Design review: a nanobody against a deazaflavin-dependent oxidoreductase

The target is a nitroreductase family deazaflavin-dependent oxidoreductase from an Actinomycetes bacterium, possibly one domain of a longer protein. The binder is a nanobody of 114 residues, and numbering runs sequentially along each chain. Structures and outcomes alike are computed, not measured, so real binding may differ from what is predicted here.

Target sequence: MAKADRGPAWRLTTKGRKSGERRHTMVTPVTIDETDYLVAPYGAVNWVLNLRASDRATLVRGRATSRVKAVEVHGEEAGRALARYYHENEKYVAEFFDLAQHPTIIDFTRVVERYPVFRVEHPM

Starting nanobody: QVQLVETGGGLVQPGGSLRLSCTASGFTFDLYYMTWYRQAPGKQRELVAVIESEGGRTNYTDSVRGRFTISRDNTKNMVYLQMNSLKPEDTAVYYCNVYFSDSWGQGTQVTVSS

The starting design uses all three of its loops. In CDR1, L31 and Y32 lie against M26 of the target, L31 also touches H24, and Y33 meets Y42 and W47. In CDR2, E52 hydrogen-bonds to N46, S53 reaches H24 and T25, and E54 forms a salt bridge with R23. In CDR3, Y99 covers M26 and V27, F100 sits among Y85, N89, Y92 and V93, and D102 pairs with K91. The target surface is therefore mixed: greasy and aromatic patches set between polar and positively charged residues. Each variant below is built on the parent, meaning the best design so far.

1. Once S53N is made, the interaction with the target is predicted to be strengthened. Position 53 is in CDR2, where the parent's serine hydrogen-bonds to the backbone of H24 and to T25. Asparagine keeps both bonds and adds packing against T25. The larger polar side chain probably fills this spot better without giving up its bonds. The gain comes even though binder Y33 loses its hydrogen bond to W47. The variant becomes the new parent, with N53.

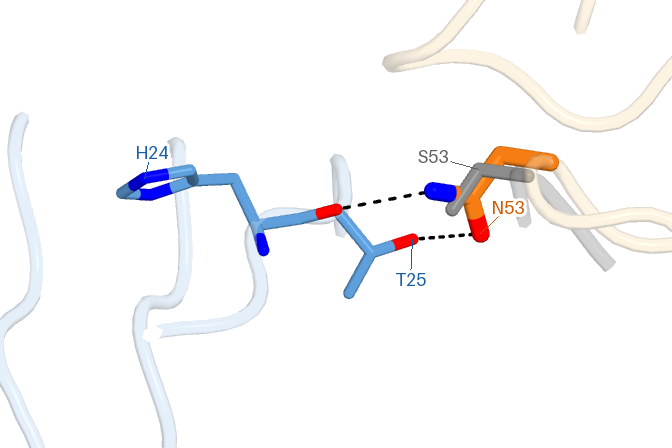
Close-up of S53N beside target residues H24 and T25, with the old side chain in gray, the new one in orange and the target in blue. These views use one predicted model apiece and draw its polar contacts as dashes; the discussion ignores those that don't recur across predictions.

2. Tried together, Y99T and D102G; binding to the target drops, per model. Both replacements are in CDR3. In the parent, Y99 packs on M26 and V27 and hydrogen-bonds to T28, while D102 holds a salt bridge with K91 and a hydrogen bond to Y92. T99 makes only slight contact with Y42, and G102 only grazes Y92. The backbone hydrogen bond from F100 to Y92 also goes. Glycine has no charge to offer K91, a likely part of the loss, but the two replacements cannot be separated here. The parent stays.

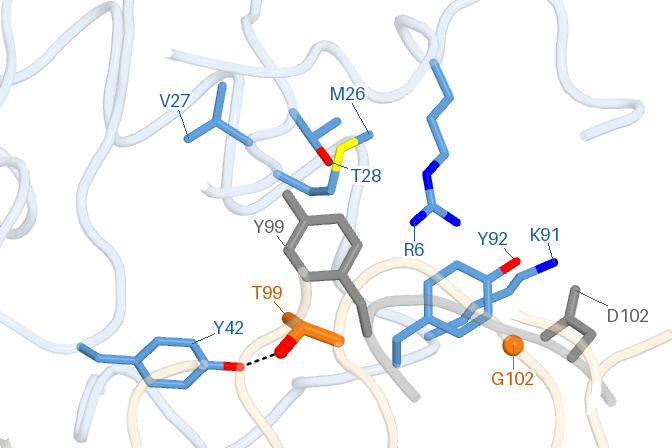
Close-up of Y99T and D102G with target residues R6, M26, V27, T28, Y42, K91 and Y92.

3. Under G26Q and Y33D, the interface with the target is predicted to become far weaker. Both positions are in CDR1. G26 has no steady contact with the target in the parent, whereas Y33 lies against Y42 and V45. The model does not settle on a reliable placement for this variant, so its new contacts cannot be read. A small, negatively charged aspartate is a poor substitute for an aromatic ring beside tyrosine and valine, which may explain much of the drop, though G26Q could also contribute. The parent is kept.

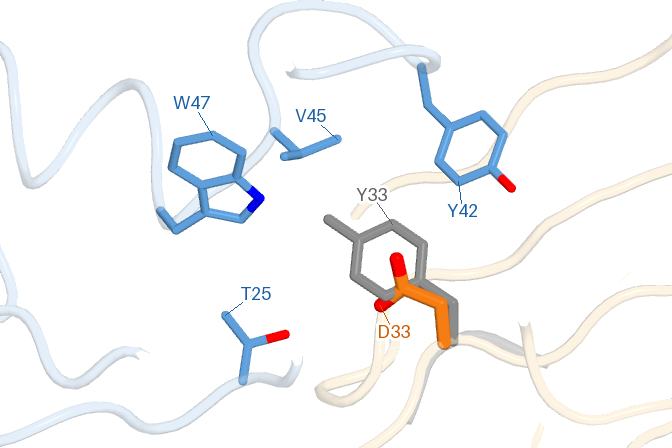
Close-up of Y33D with target residues T25, Y42, V45 and W47.

4. Once F100M and S103F are made, the interaction with the target is undermined, according to the prediction. F100, in CDR3, sits in the parent against T28, Y85, N89, Y92 and V93, and its backbone hydrogen-bonds to Y92. M100 keeps most of that packing but loses Y85 and the backbone bond. F103, like the serine it replaces, finds no steady partner on the target. Nearby, binder Y99 shifts onto Y42 and F96 and gives up V27 and its bonds to T28. Losing the aromatic ring at 100 may be the cause, but the pairing leaves that open. The parent is unchanged.

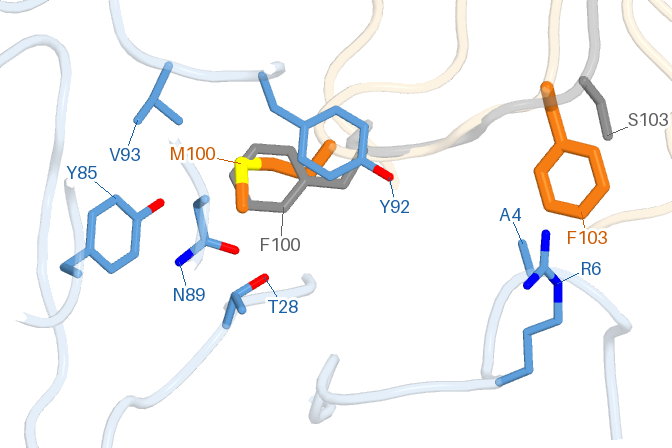
Close-up of F100M and S103F with target residues A4, R6, T28, Y85, N89, Y92 and V93.

5. Tried F27W with T28F; binding to the target drops, per model. These CDR1 positions sit at the edge of the interface, where the parent's F27 lightly touches A2 and T28 lightly touches M1. Neither new side chain holds a steady contact, so the added aromatic bulk gains nothing visible. The contacts lost are too slight to explain the result by themselves, and neither replacement can be singled out. The parent carries on.

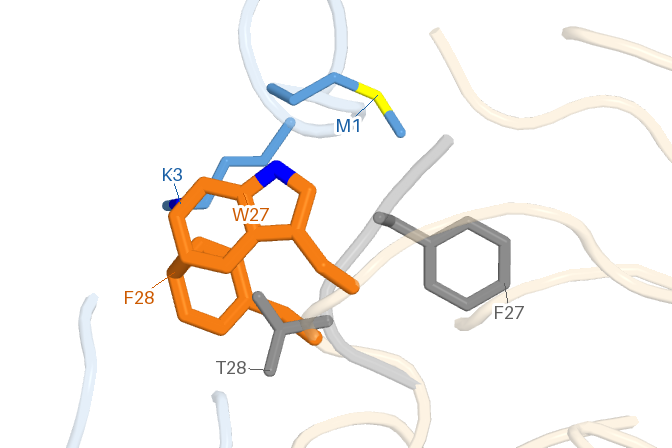
Close-up of F27W and T28F near target residues M1 and K3, with the old binder laid onto the new pose.

6. Under Y33I, the interface with the target is predicted to become weaker. This replacement is made alone, so the effect belongs to position 33. The parent's tyrosine packs on both Y42 and V45; isoleucine is greasy too but keeps only Y42. Binder R57 picks up a contact with L49, which does not make up the difference. The likely reason is that isoleucine is smaller and lacks the aromatic ring. Y33 remains in the parent.

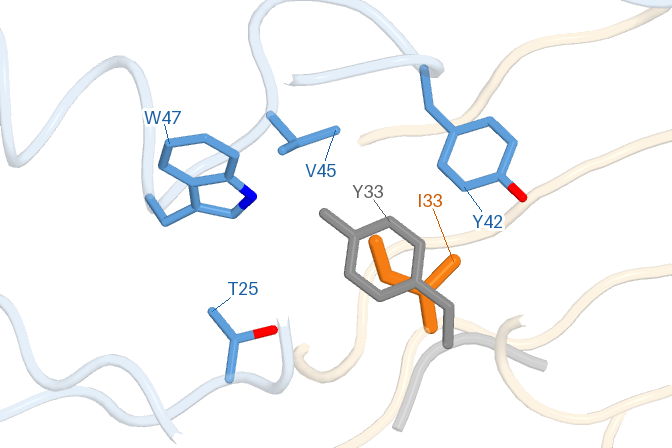
Close-up of Y33I with target residues T25, Y42, V45 and W47.

7. Once Y32F and S101T are made, the interaction with the target is expected to be undermined. In CDR1, F32 still packs on M26 just as Y32 does, so the aromatic contact survives the loss of the hydroxyl. In CDR3, S101 lightly touches D5 and Y92, and T101 keeps only the touch on Y92. The neighboring F100 loses its backbone hydrogen bond to Y92. That lost bond may matter, but the contacts do not show which replacement causes it. The parent stands.

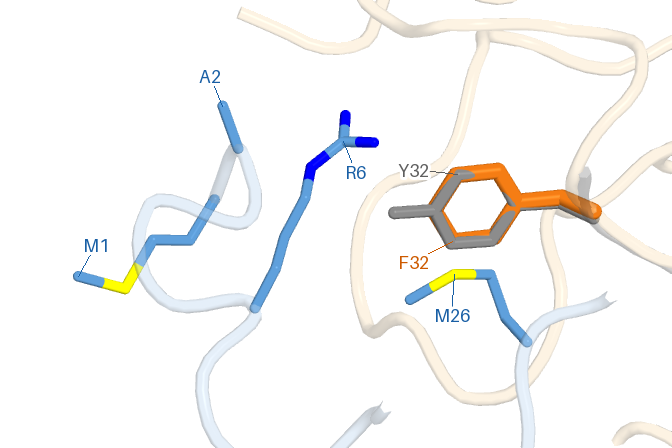
Close-up of Y32F with target residues M1, A2, R6 and M26.

8. Tried V50L with D102N; binding to the target drops, per model. In CDR2, L50 touches the same two residues as V50, namely Y42 and F96. In CDR3 the change is larger: D102 has a salt bridge with K91 and a hydrogen bond to Y92, while N102 only packs on Y92. F100 also loses its backbone bond to Y92. Asparagine is close to aspartate in size but uncharged, so the missing charge is a reasonable suspect, without excluding V50L. The parent is retained.

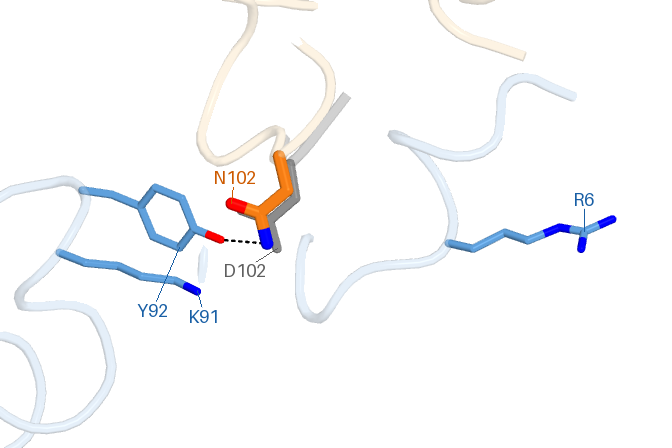
Close-up of D102N with target residues R6, K91 and Y92.

9. Under L31D, the interface with the target is predicted to become far weaker. L31, in CDR1, packs on H24 and M26, and its backbone bonds to the backbone of M26. D31 keeps that backbone bond and even forms a new salt bridge with R11, but its packing on H24 and M26 is gone. N53 also stops packing on T25. The inference is that a charged side chain cannot replace greasy contact here, even when it finds a partner of opposite charge. L31 stays in the parent.

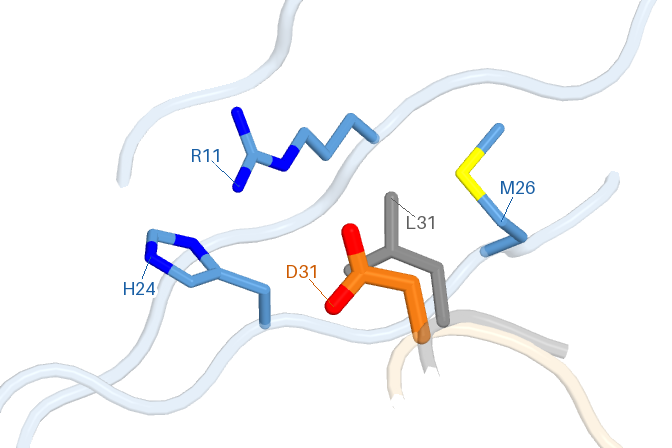
Close-up of L31D with target residues R11, H24 and M26.

10. Once E52D and N53T are made, the interaction with the target is predicted to be severely undermined. Both are in CDR2. In the parent, E52 packs on N46 and hydrogen-bonds to its side chain and backbone, while N53 bonds to H24 and T25. No trustworthy placement emerges for the variant, so the fate of these bonds is unknown. Both new side chains are shorter than those they replace and may not reach as far. The two effects cannot be told apart, and the parent is not altered.

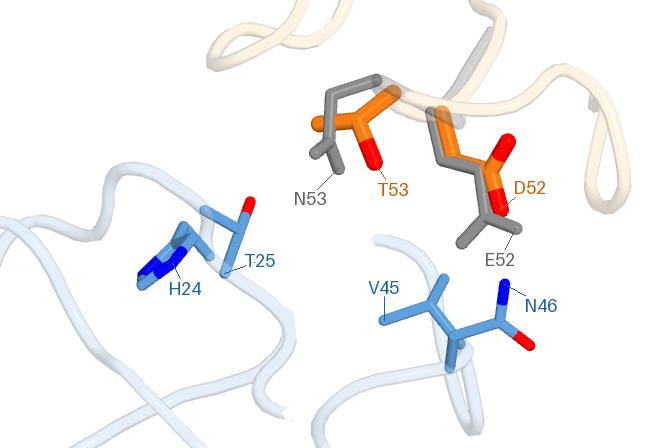
Close-up of N53T and E52D with target residues H24, T25, V45 and N46, the variant laid onto the earlier design's pose.

11. Tried Y32E; binding to the target drops sharply, per model. This single replacement in CDR1 takes away the ring that packs on M26 and puts a negative charge in its place. The model finds no dependable pose, so there are no new contacts to compare. A charged side chain is a poor match for the greasy side chain of methionine, which is the likely trouble. The parent keeps Y32.

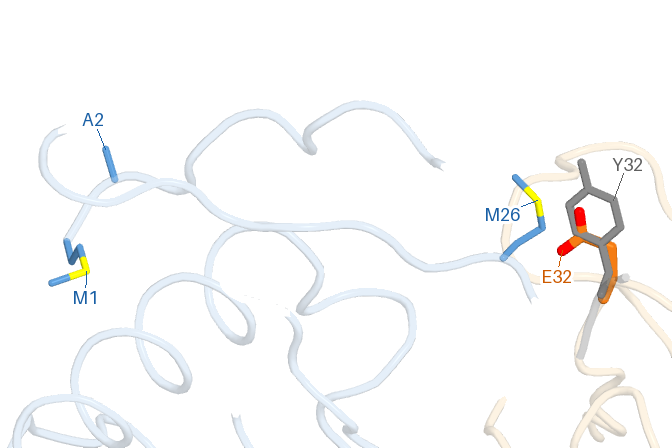
Close-up of Y32E with target residues M1, A2 and M26.

12. Under Y33M, the interface with the target is predicted to become far weaker. As with isoleucine at this position, methionine still packs on Y42 but loses V45. Here the disturbance spreads into CDR3: Y99 loses V27 and its bond to the backbone of T28, and F100 loses its backbone bond to Y92. Methionine is long and greasy but not aromatic, so the ring itself probably counts at position 33. The parent is left as it is.

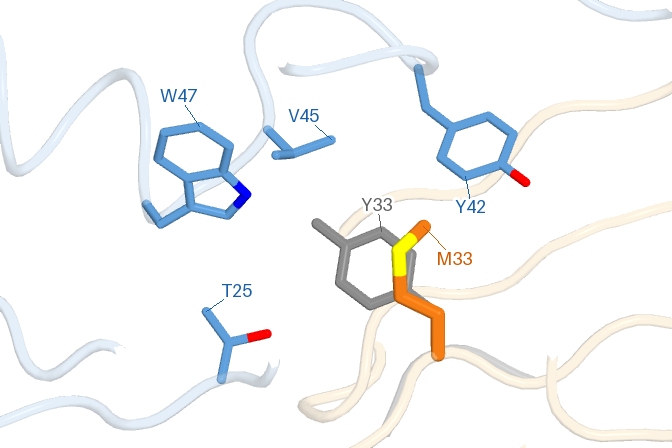
Close-up of Y33M with target residues T25, Y42, V45 and W47.

13. Once D102K is made, the interaction with the target is predicted to be badly undermined. Now position 102 changes alone. The parent's aspartate pairs with K91 and hydrogen-bonds to Y92; K102 only brushes Y92. Hydrogen bonds appear from Y33 to W47 and from Y99 to Y85, yet Y99 loses V27 and the backbone of T28, and F100 loses Y85. Placing one lysine near another swaps attraction for repulsion, the most likely reason for the fall. D102 stays in the parent.

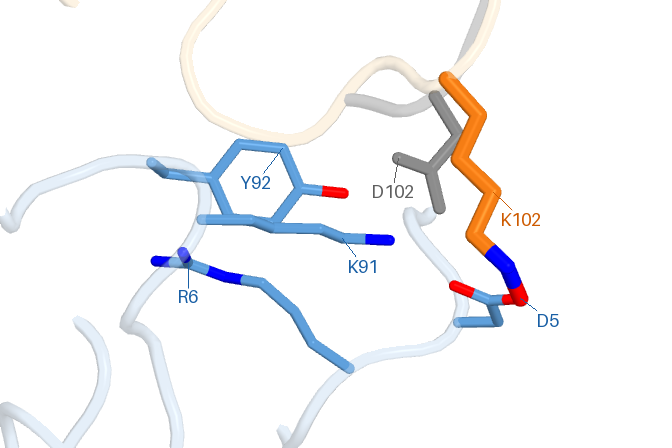
Close-up of D102K with target residues D5, R6, K91 and Y92.

14. Tried Y32V; binding to the target drops sharply, per model. Valine is greasy like the methionine it would face, but much smaller than tyrosine and without a ring. The model offers no reliable pose, so whether V32 reaches M26 cannot be said. Since glutamate also fails to serve here in the predictions, the position seems to need size as well as a lack of charge. The parent holds.

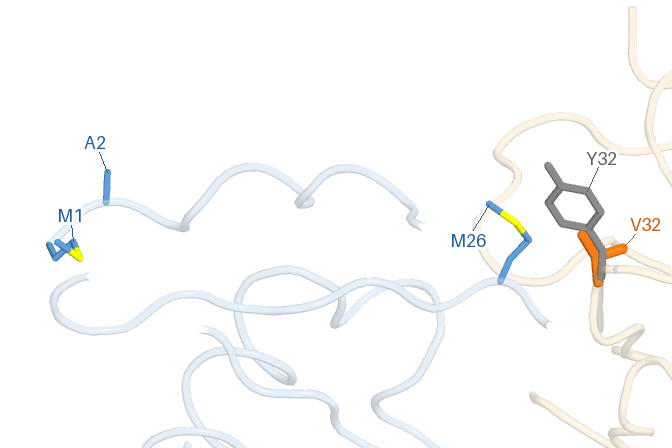
Close-up of Y32V with target residues M1, A2 and M26.

15. Under Y33F and R57S, the interface with the target is predicted to become stronger. In CDR1, F33 keeps the packing on Y42 and V45 and adds W47, so the aromatic ring remains and only the hydroxyl goes. In CDR2, S57 still packs on V45, as R57 does. Arginine at 57 lies near the target's R17 in the starting design, so removing a positive charge may help too. Which replacement contributes more is not shown. Both enter the new parent, which now carries F33, N53 and S57.

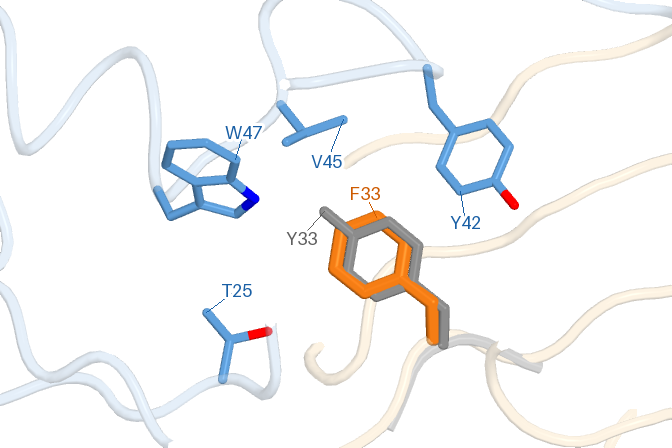
Close-up of Y33F with target residues T25, Y42, V45 and W47.

16. Once Y32S is made, the interaction with the target is predicted to be heavily undermined. Y32 packs on M26, while S32 hardly reaches it. Binder Y99 gains packing on T28, but this does not rescue the variant. Serine is small and polar, so it likely leaves M26 poorly covered. The parent remains the same.

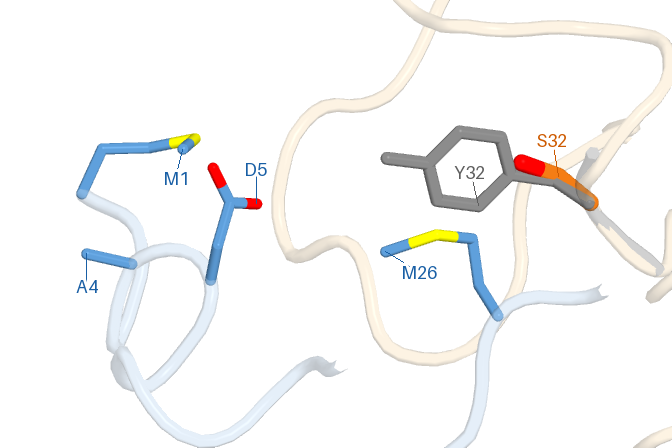
Close-up of Y32S with target residues M1, A4, D5 and M26.

17. Tried Y32W with Y99V; binding to the target rises, per model. In CDR1, W32 keeps M26 and spreads onto R6 and A9. In CDR3, V99 gives up Y99's packing on M26 and V27 and its bonds to T28, but packs on Y42, and its backbone hydrogen-bonds to R6. D102 adds packing on Y92, while V50 loses Y42. The larger aromatic surface of tryptophan probably helps, though the two replacements are tested only as a pair. Both are carried into the new parent.

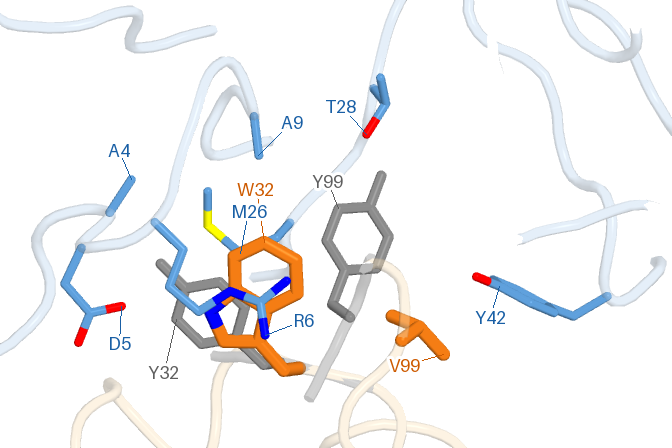
Close-up of Y32W and Y99V with target residues A4, D5, R6, A9, M26, T28 and Y42.

18. Under S57T, the interface with the target is predicted to become neither stronger nor weaker. T57 packs on V45 just as S57 does. The two side chains are both small, uncharged and carry a hydroxyl, so a near-equal result is unsurprising. With nothing gained, the parent keeps S57.

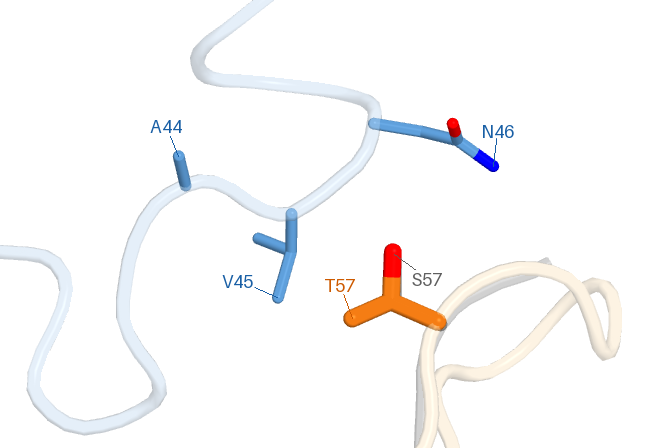
Close-up of S57T with target residues A44, V45 and N46.

19. Once W32Y and E52S are made, the interaction with the target is predicted to be severely undermined. Y32 packs on D5 and M26 and hydrogen-bonds to D5, but loses the tryptophan's hold on R6 and A9. S52 has no steady contact, whereas E52 packs on V45 and N46 and hydrogen-bonds to N46. E54 gains a bond to N46 but loses its salt bridge with R23. Serine is probably too short to do glutamate's work, though W32Y may share the blame. The parent is not replaced.

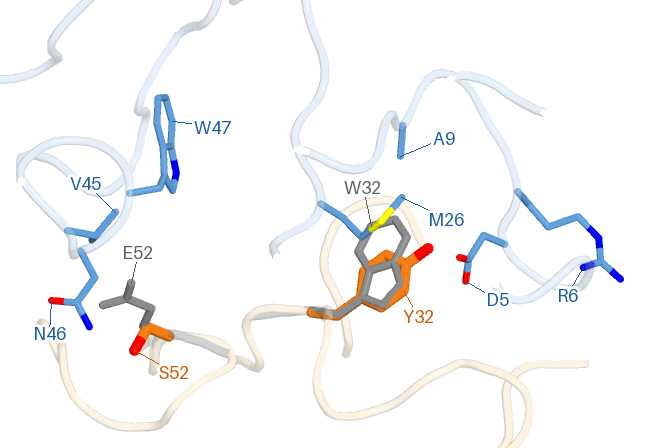
Close-up of W32Y and E52S with target residues D5, R6, A9, M26, V45, N46 and W47.

The overall best is therefore the variant from paragraph 17, which differs from the start by Y32W, Y33F, S53N, R57S and Y99V. It is predicted to bind far better than the starting design, with a confidently modelled interface.

Final nanobody: QVQLVETGGGLVQPGGSLRLSCTASGFTFDLWFMTWYRQAPGKQRELVAVIENEGGSTNYTDSVRGRFTISRDNTKNMVYLQMNSLKPEDTAVYYCNVVFSDSWGQGTQVTVSS

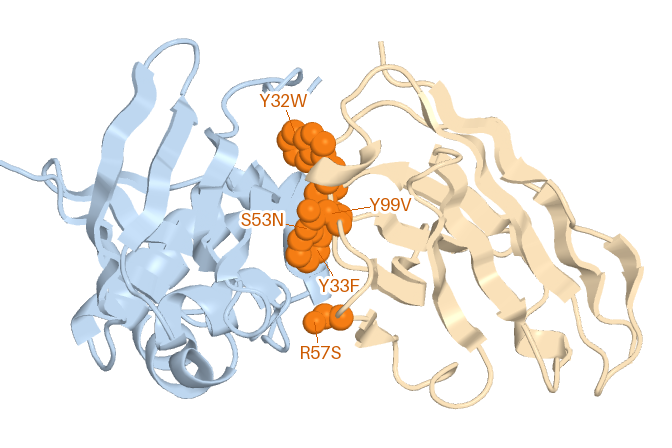
The whole final complex, with the target in pale blue, the binder in pale orange and the side chains that differ from the start as orange spheres.

What this target wants from a binder, as far as the predictions go, is an aromatic and greasy CDR1 flanked by well-placed polar and negative groups. At position 32 they favor a large aromatic, with tryptophan over R6, A9 and M26 in the best design; serine, valine and glutamate each fare far worse alone. Position 33 also favors a ring, against Y42 and V45: isoleucine and methionine both lose ground, and phenylalanine does well, though alongside R57S. Position 31 should stay greasy to cover H24 and M26, since aspartate is costly even with a new salt bridge.

In CDR2, asparagine at 53 is favored for H24 and T25. Glutamate at 52 looks worth keeping for N46, but both of its replacements are tried in company, so that lesson is less certain. At 57, small uncharged serine and threonine perform alike.

In CDR3, keep a negative charge at 102 to face K91. Lysine there is predicted to be very harmful, and the glycine and asparagine variants, though paired with other changes, point the same way. Phenylalanine at 100 seems well suited to the pocket around N89, Y92 and V93, again with the doubt of a paired test. Valine at 99 is supported only together with W32. Above all, the predictions advise against putting charge into the greasy CDR1 contacts, shrinking their aromatic rings, or setting a positive charge against K91.